# Variants of an antibody Fv against a transposase

Target, a transposase or one domain of it: MITNPIAFEKDKLIRSVYSKQKDIAALLLKHRNRQEVAHLVYKWQTHKNFFMQNAAVTKIPLDELKDRHKQVTQLLEQVELYTIK

Starting Fv, each chain numbered sequentially: VH: QVQLVQSGAEVKKPGASVKVSCKASGYTITYFYINWMRQAPGQGLEWMGWINTRSGKATYADKFQGRVTFTLDTSISTAYMELSRLRSDDTAVYYCARDHGGFDIFDYWGQGTLVTVSS VL: DVVMTQSPLSLPVTLGQPASISCRSSQSLYNNYIGNALHWYLQKPGQSPQLLIYLASNRLSGVPDRFSGSGSGTDFTLKISRVEAEDVGVYYCMQLLQSPLTFGQGTKLEIK

In silico complex, binder last:
Amino acid sequence: MITNPIAFEKDKLIRSVYSKQKDIAALLLKHRNRQEVAHLVYKWQTHKNFFMQNAAVTKIPLDELKDRHKQVTQLLEQVELYTIK
Amino acid sequence: QVQLVQSGAEVKKPGASVKVSCKASGYTITYFYINWMRQAPGQGLEWMGWINTRSGKATYADKFQGRVTFTLDTSISTAYMELSRLRSDDTAVYYCARDHGGFDIFDYWGQGTLVTVSS
Amino acid sequence: DVVMTQSPLSLPVTLGQPASISCRSSQSLYNNYIGNALHWYLQKPGQSPQLLIYLASNRLSGVPDRFSGSGSGTDFTLKISRVEAEDVGVYYCMQLLQSPLTFGQGTKLEIK
Repeated sequence: MITNPIAFEKDKLIRSVYSKQKDIAALLLKHRNRQEVAHLVYKWQTHKNFFMQNAAVTKIPLDELKDRHKQVTQLLEQVELYTIK
Repeated sequence: QVQLVQSGAEVKKPGASVKVSCKASGYTITYFYINWMRQAPGQGLEWMGWINTRSGKATYADKFQGRVTFTLDTSISTAYMELSRLRSDDTAVYYCARDHGGFDIFDYWGQGTLVTVSS
Repeated sequence: DVVMTQSPLSLPVTLGQPASISCRSSQSLYNNYIGNALHWYLQKPGQSPQLLIYLASNRLSGVPDRFSGSGSGTDFTLKISRVEAEDVGVYYCMQLLQSPLTFGQGTKLEIK
């Protein structure tokens, strides 16, 4: 059980980022032949590389995690907009 | 439509090198990493490594480190795999595959290139 | 390296009957954030591999719903509810939890 408030907030942000990345993956794979969404795949890979370069995601500063969460959230919104039609 | 087209079959002597090309069409090659796999006759798949198609930086499986080089020419949308000091057990079909995003998902593969190494 | 072990290696099946393919890893493929780091591919005769299932249980769009993936940790299963002639080929699991990426040795499905 996480008893540190900062560690608890980090865990929530990390779980949210990976959940949104799974949603992004599902939509981009469904629409993998559409050129107008291809640049969004590149943006998504950038976030994968960020998390892979950090040996322990819980050591990422909270403000950096918040920024990444915002970026991934905005990316999911963009992907949803381009793929709903 | 997304397509990866590889160069034709090659026959090589032990000790030689081979360079396999993988030309991407239907998408922008710098948006997706390229992975390389091989499959010896009657055997399973073996991962060799990948190249970051924007930076040109490659990662190699330890088994191939020092013998394989991945390169890229973005001006002709083509990735390359070069394997040196060939041995008979390098006989295999070599595949390139597009890496679709952050979970190592290979959604499109080239048709394969047979490399035969014999004396 | 993570060793992936498939069973059976050869699977003769009667058309219209179910099929089940097992994949076992030498260590857990579960991660708290991504879930189970395993994909399933099919290589039809004379063709390159094609993706069927990603992250253990997610069917790629365009893959028939008779295919399903399940399992967790070290034990994973691909099921075909009713085998059709076009399902013939070699099925591979692949782990993506750590480098090097490794494949199972394959399961050859054929119609008897």

All structures and effects on binding described here were computed, and none was measured at the bench.

## 1. Heavy Y31->I, heavy R54->E and light L60->Y

With heavy Y31->I, heavy R54->E and light L60->Y, predicted binding went down from the starting baseline. Heavy Y31 had covered target A38, H39 and Y42, heavy R54 had hydrogen-bonded to that tyrosine, and light L60 had rested against target L29 and R32. The mutant could not be placed reliably, and no single edit could be blamed.

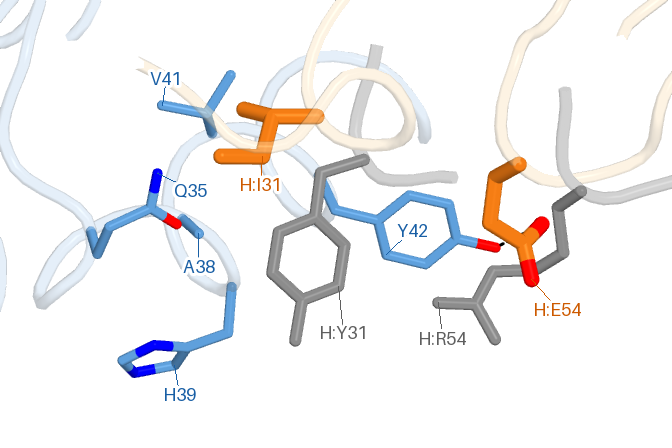
Heavy Y31->I and R54->E near target A38, H39 and Y42, with old side chains gray, new ones orange and target residues blue. Each close-up shows one of several predicted models, with close polar atoms joined by dashes; the text goes by what most predictions agree on, which may be fewer bonds.

## 2. Light Y33->F

Predicted affinity after light Y33->F was essentially unaltered. Without its hydroxyl, this CDR-L1 ring lost its hydrogen bond to target D11 and traded target I14 and R15 for Q21, K48 and F51, keeping Y18. The salt bridge from heavy D104 to target K48 also went, without evident net cost. The edit was not kept.

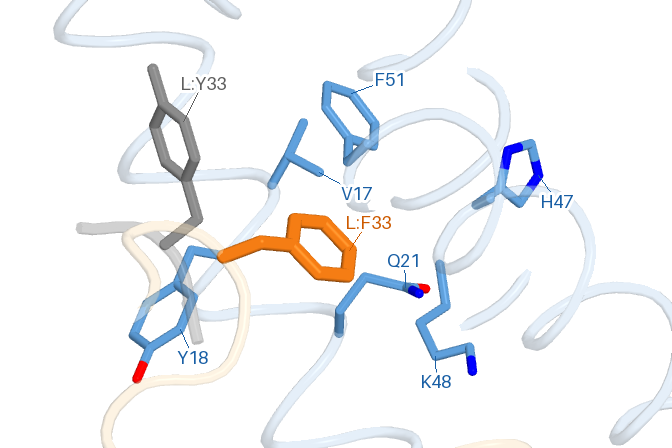
Light Y33->F near target Y18, Q21, K48 and F51, with the old binder laid onto the new pose.

## 3. Light N32->R

For light N32->R, the computed verdict on binding was strongly favorable. The CDR-L1 asparagine had only grazed target R15, whereas arginine reached a salt bridge with target D11. That pairing probably outweighed the like charge of R15 nearby. This mutant became the baseline.

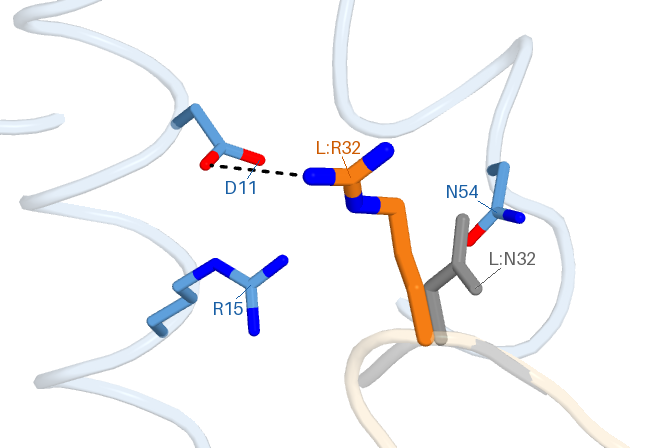
Light N32->R beside target D11 and R15.

## 4. Heavy Y27->F

Carrying heavy Y27->F, the binder was predicted to attach more firmly, and the edit joined the baseline. The CDR-H1 tyrosine had just brushed target Q35, and phenylalanine made no lasting contact. Heavy D107 newly met target L29, but the contacts did not really explain the gain.

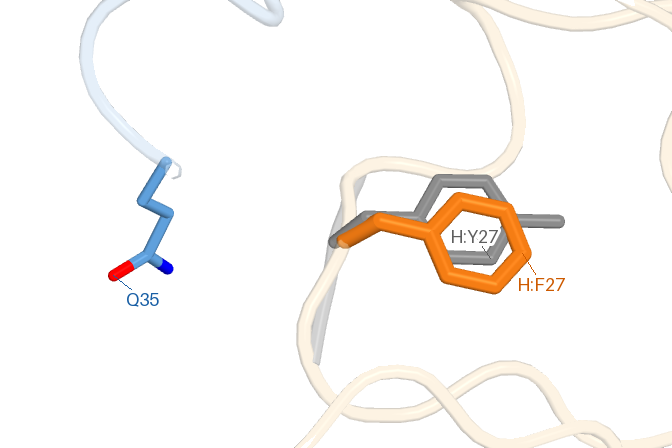
Heavy Y27->F near target Q35.

## 5. Light I34->M

With light I34->M, modelled binding stayed put, as did the baseline. Methionine lost contact with target F51 but still lay against target Y18. It also preserved the backbone hydrogen bond to target K22, which needs no particular side chain.

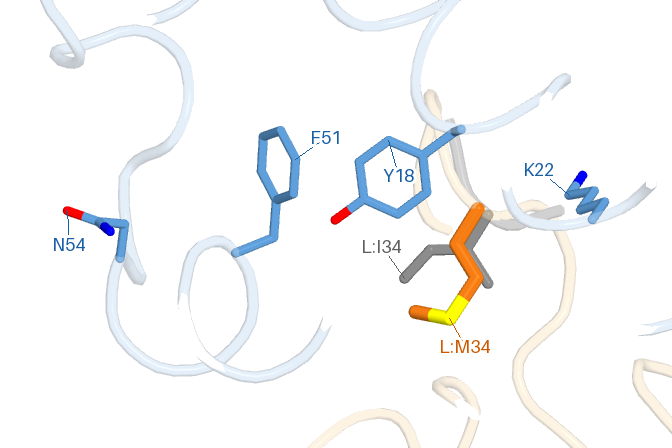
Light I34->M with target Y18, K22 and F51.

## 6. Heavy G102->I

Expected affinity for heavy G102->I was about the same. In CDR-H3, glycine had skimmed target W44 and F51, while isoleucine settled against target W44 and K48. There was apparently room for a nonpolar side chain, but filling it brought no advantage, and glycine stayed.

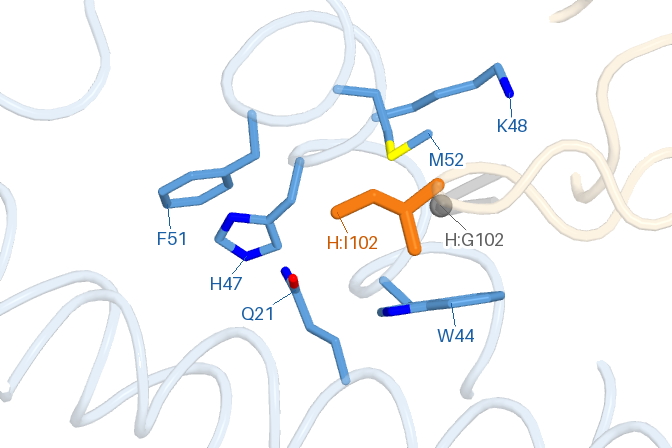
Heavy G102->I among target W44, K48 and F51.

## 7. Heavy Y33->N, heavy H100->F and light I34->M

Together, heavy Y33->N, heavy H100->F and light I34->M drew a favorable binding prediction, and all entered the baseline. In CDR-H3, heavy H100 had touched target L28 and L29, with a backbone hydrogen bond to W44. Phenylalanine lost that bond but spread across target L28, L29, R32, V41 and W44, a largely hydrophobic patch suited to a nonpolar ring.

Heavy N33 gave up target K48 and added a backbone hydrogen bond to target Q45, while light M34 behaved as before. Elsewhere, heavy R98 bonded to the backbone of target R32, heavy V2 reached target N33, and heavy F32 reached target A38. Since the light edit had been neutral alone, the heavy edits were the likelier cause, though their shares could not be separated.

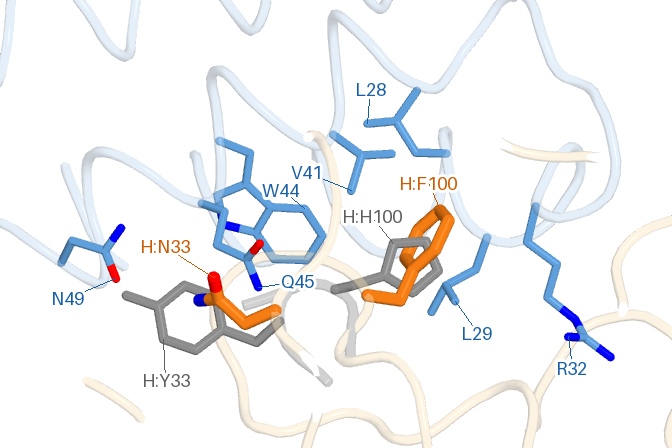
Heavy H100->F and Y33->N with target L28, L29, R32, V41, W44 and Q45.

## 8. Light R32->E

Bearing light R32->E, the binder was expected to hold about as firmly. Arginine had paired with target D11 while sitting close to target R15. Glutamate reversed this, pairing with R15 close to D11. These neighboring opposite charges seemed to offer a partner to either sign. The baseline kept arginine.

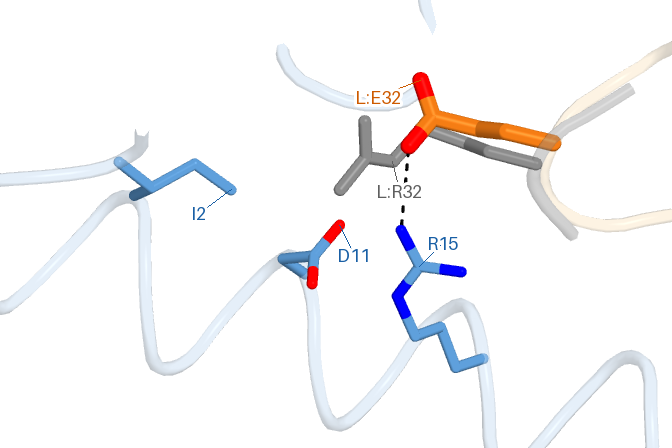
Light R32->E beside target D11 and R15.

## 9. Heavy Y31->W, F100->E and D107->W

When heavy Y31->W, F100->E and D107->W were combined, predicted binding fell sharply. Heavy W31 retained the tyrosine's contacts, but heavy E100 kept only target L29 of the hydrophobic patch, and heavy W107 lost the aspartate's salt bridge to target R32. The pose also shifted. Either loss could have mattered, and none of the edits was kept.

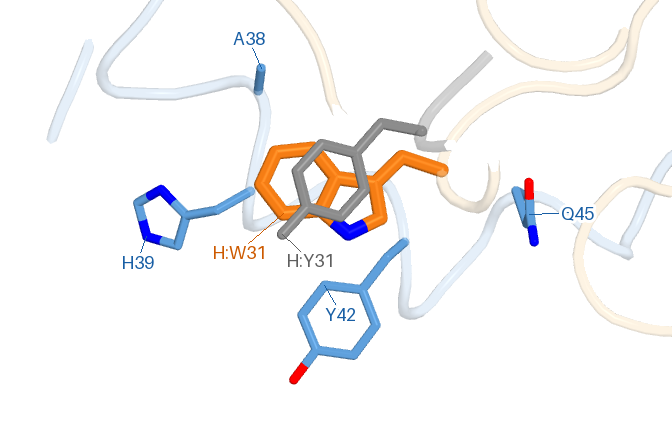
Heavy Y31->W with target A38, H39 and Y42.

## 10. Heavy G101->V, heavy D104->E and light M34->E

Computed affinity for heavy G101->V, heavy D104->E and light M34->E was severely compromised. The backbone hydrogen bond at heavy 101 moved from target Q45 to W44. Heavy E104 lost the aspartate's salt bridge to target K48, and heavy D99 lost its own, while light E34 took up that lysine. Disruption of CDR-H3 was a plausible cause, but no edit was isolated. The baseline stood.

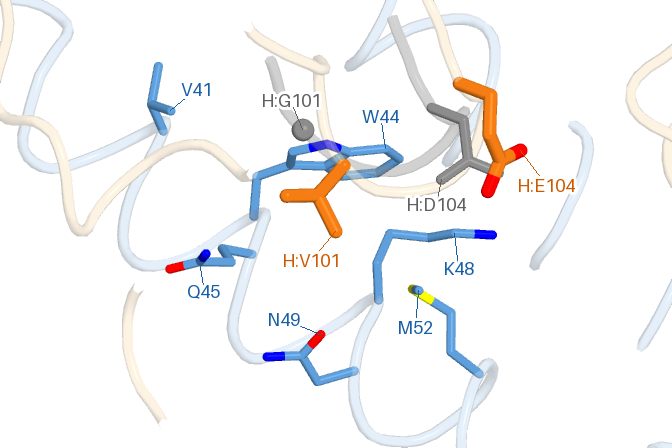
Heavy G101->V and D104->E near target W44, Q45 and K48.

## 11. Heavy R98->Q

The binding prediction for heavy R98->Q was unfavorable, so arginine remained. From the base of CDR-H3 it had hydrogen-bonded to the backbone of target R32, which the shorter glutamine apparently could not reach. Contacts with target N33, A38 and H39 also disappeared, suggesting that arginine helped seat the heavy chain.

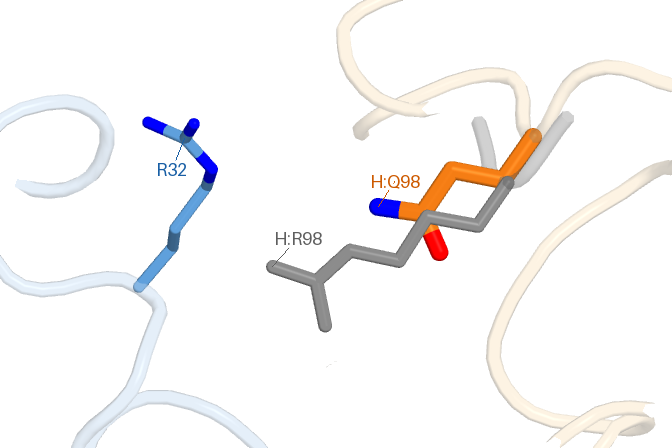
Heavy R98->Q near target R32.

## 12. Heavy F100->L

Carrying heavy F100->L, the binder was modelled as attaching less firmly. Leucine still met target L28, L29, V41 and W44, but missed R32, and the heavy chain's contacts through V2 and F32 with target N33 and A38 lapsed. Hydrophobicity alone seemed insufficient without the ring's reach, and phenylalanine stayed.

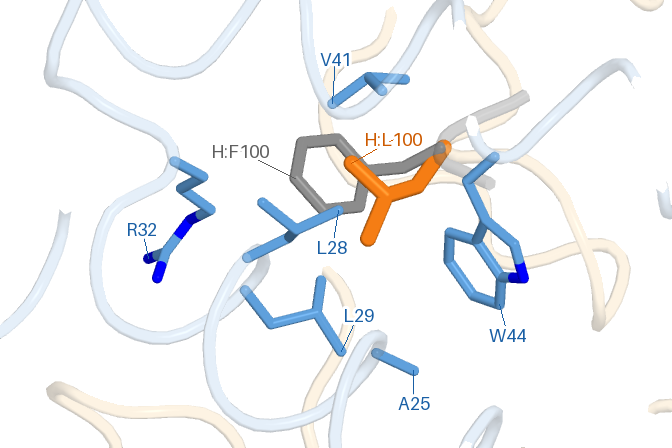
Heavy F100->L among target L28, L29, R32, V41 and W44.

## 13. Heavy R54->W, heavy D104->E and light Y33->E

With heavy R54->W, heavy D104->E and light Y33->E, predicted binding dropped steeply, and the baseline held. Heavy R54 had leaned on target Y42, heavy D104 had paired with target K48, and light Y33 had engaged target D11, I14, R15 and Y18. No trustworthy pose emerged, leaving the cause unresolved.

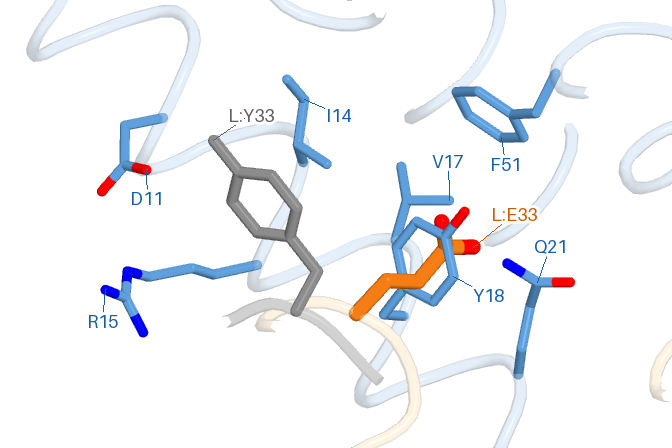
Light Y33->E near target D11, I14, R15 and Y18, with the mutant laid onto the earlier design's pose.

## 14. Heavy T30->W

Predicted affinity was little changed by heavy T30->W, which was not retained. The CDR-H1 threonine had scarcely reached target Y42, and tryptophan found no stable partner, so its bulk probably lay outside the interface.

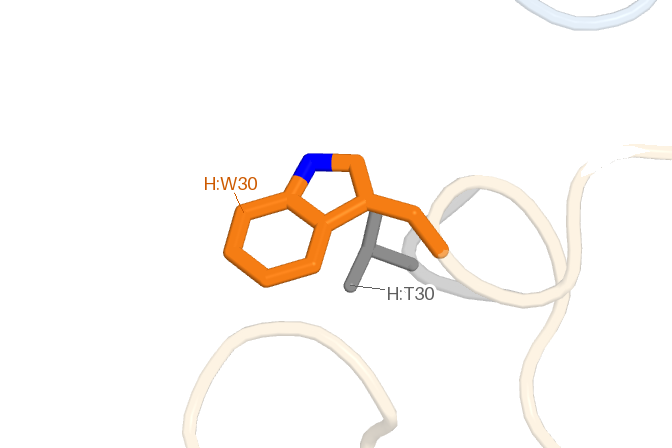
Heavy T30->W, with no target residue close enough to draw.

## 15. Heavy D107->W

Alone, heavy D107->W was computed to be strongly unfavorable for binding. Tryptophan still touched target R32 but could not form the salt bridge, and heavy R98 lost its bond to that residue's backbone. Charge pairing here appeared to matter more than bulk, and this edit could have sufficed for the fall in mutant 9. Aspartate stayed.

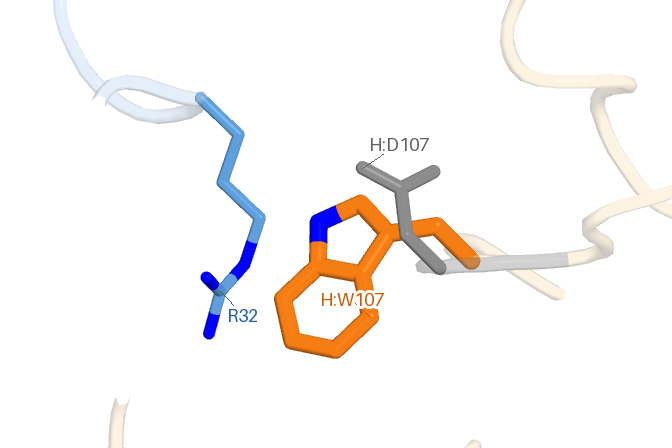
Heavy D107->W beside target R32.

## 16. Heavy R54->S

Bearing heavy R54->S, the binder was predicted to attach with similar firmness. Serine in CDR-H2 still touched target Y42, suggesting that arginine's length and charge were dispensable. The baseline was unchanged.

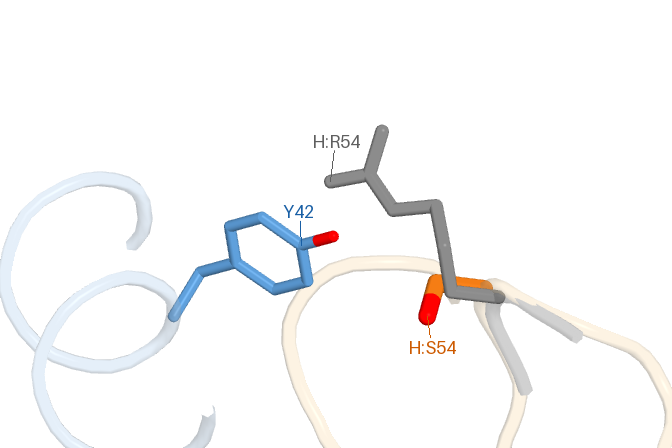
Heavy R54->S beside target Y42.

## 17. Heavy G102->D

With heavy G102->D, modelled binding fell a long way, and the edit was dropped. Aspartate gained hydrogen bonds to target Q21, W44 and the K48 backbone, but heavy V2 and R98 let go of target N33 and R32. Because isoleucine had been tolerated here, the cost of burying a charge was a likelier explanation than size.

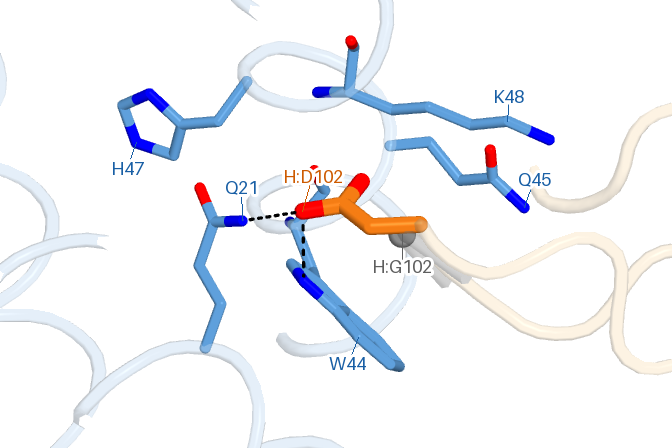
Heavy G102->D among target Q21, W44 and K48.

## The best design and what the predictions favored

Mutant 7 ranked best, with a confidently modelled interface and far better predicted binding than the start. It carried heavy Y27->F, Y33->N and H100->F, with light N32->R and I34->M.

Final sequence: VH: QVQLVQSGAEVKKPGASVKVSCKASGFTITYFNINWMRQAPGQGLEWMGWINTRSGKATYADKFQGRVTFTLDTSISTAYMELSRLRSDDTAVYYCARDFGGFDIFDYWGQGTLVTVSS VL: DVVMTQSPLSLPVTLGQPASISCRSSQSLYNRYMGNALHWYLQKPGQSPQLLIYLASNRLSGVPDRFSGSGSGTDFTLKISRVEAEDVGVYYCMQLLQSPLTFGQGTKLEIK

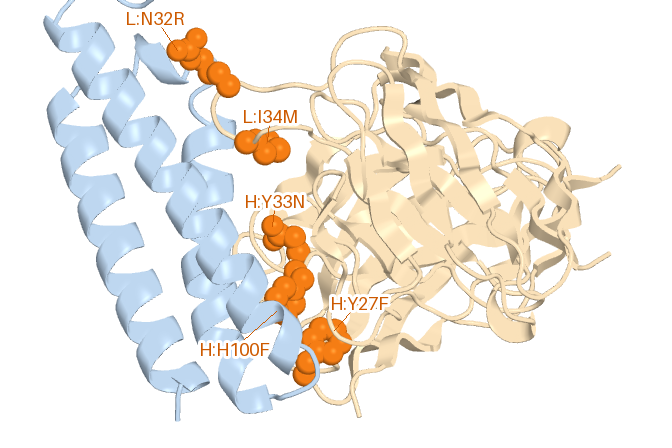
The final complex, with the target pale blue, the binder pale orange and side chains that differ from the start as orange spheres.

The predictions favored an interface centered on CDR-H3. They preferred phenylalanine at heavy 100 on the target's L28, L29, V41 and W44 patch, with aspartate at heavy 107 and arginine at heavy 98 holding target R32 by side chain and backbone. Heavy D99 and D104 paired with target K48, and heavy F103 lay against target Y18 and W44, though none was edited alone.

Beyond that loop, they favored a charged residue of either sign at light 32, facing target D11 and R15, and phenylalanine over tyrosine at heavy 27. Heavy 30 and 54 and light 33 and 34 tolerated the single edits tried. The changes to avoid were an acid at heavy 102, a shorter side chain at heavy 98 or 100, and bulk in place of the charge at heavy 107.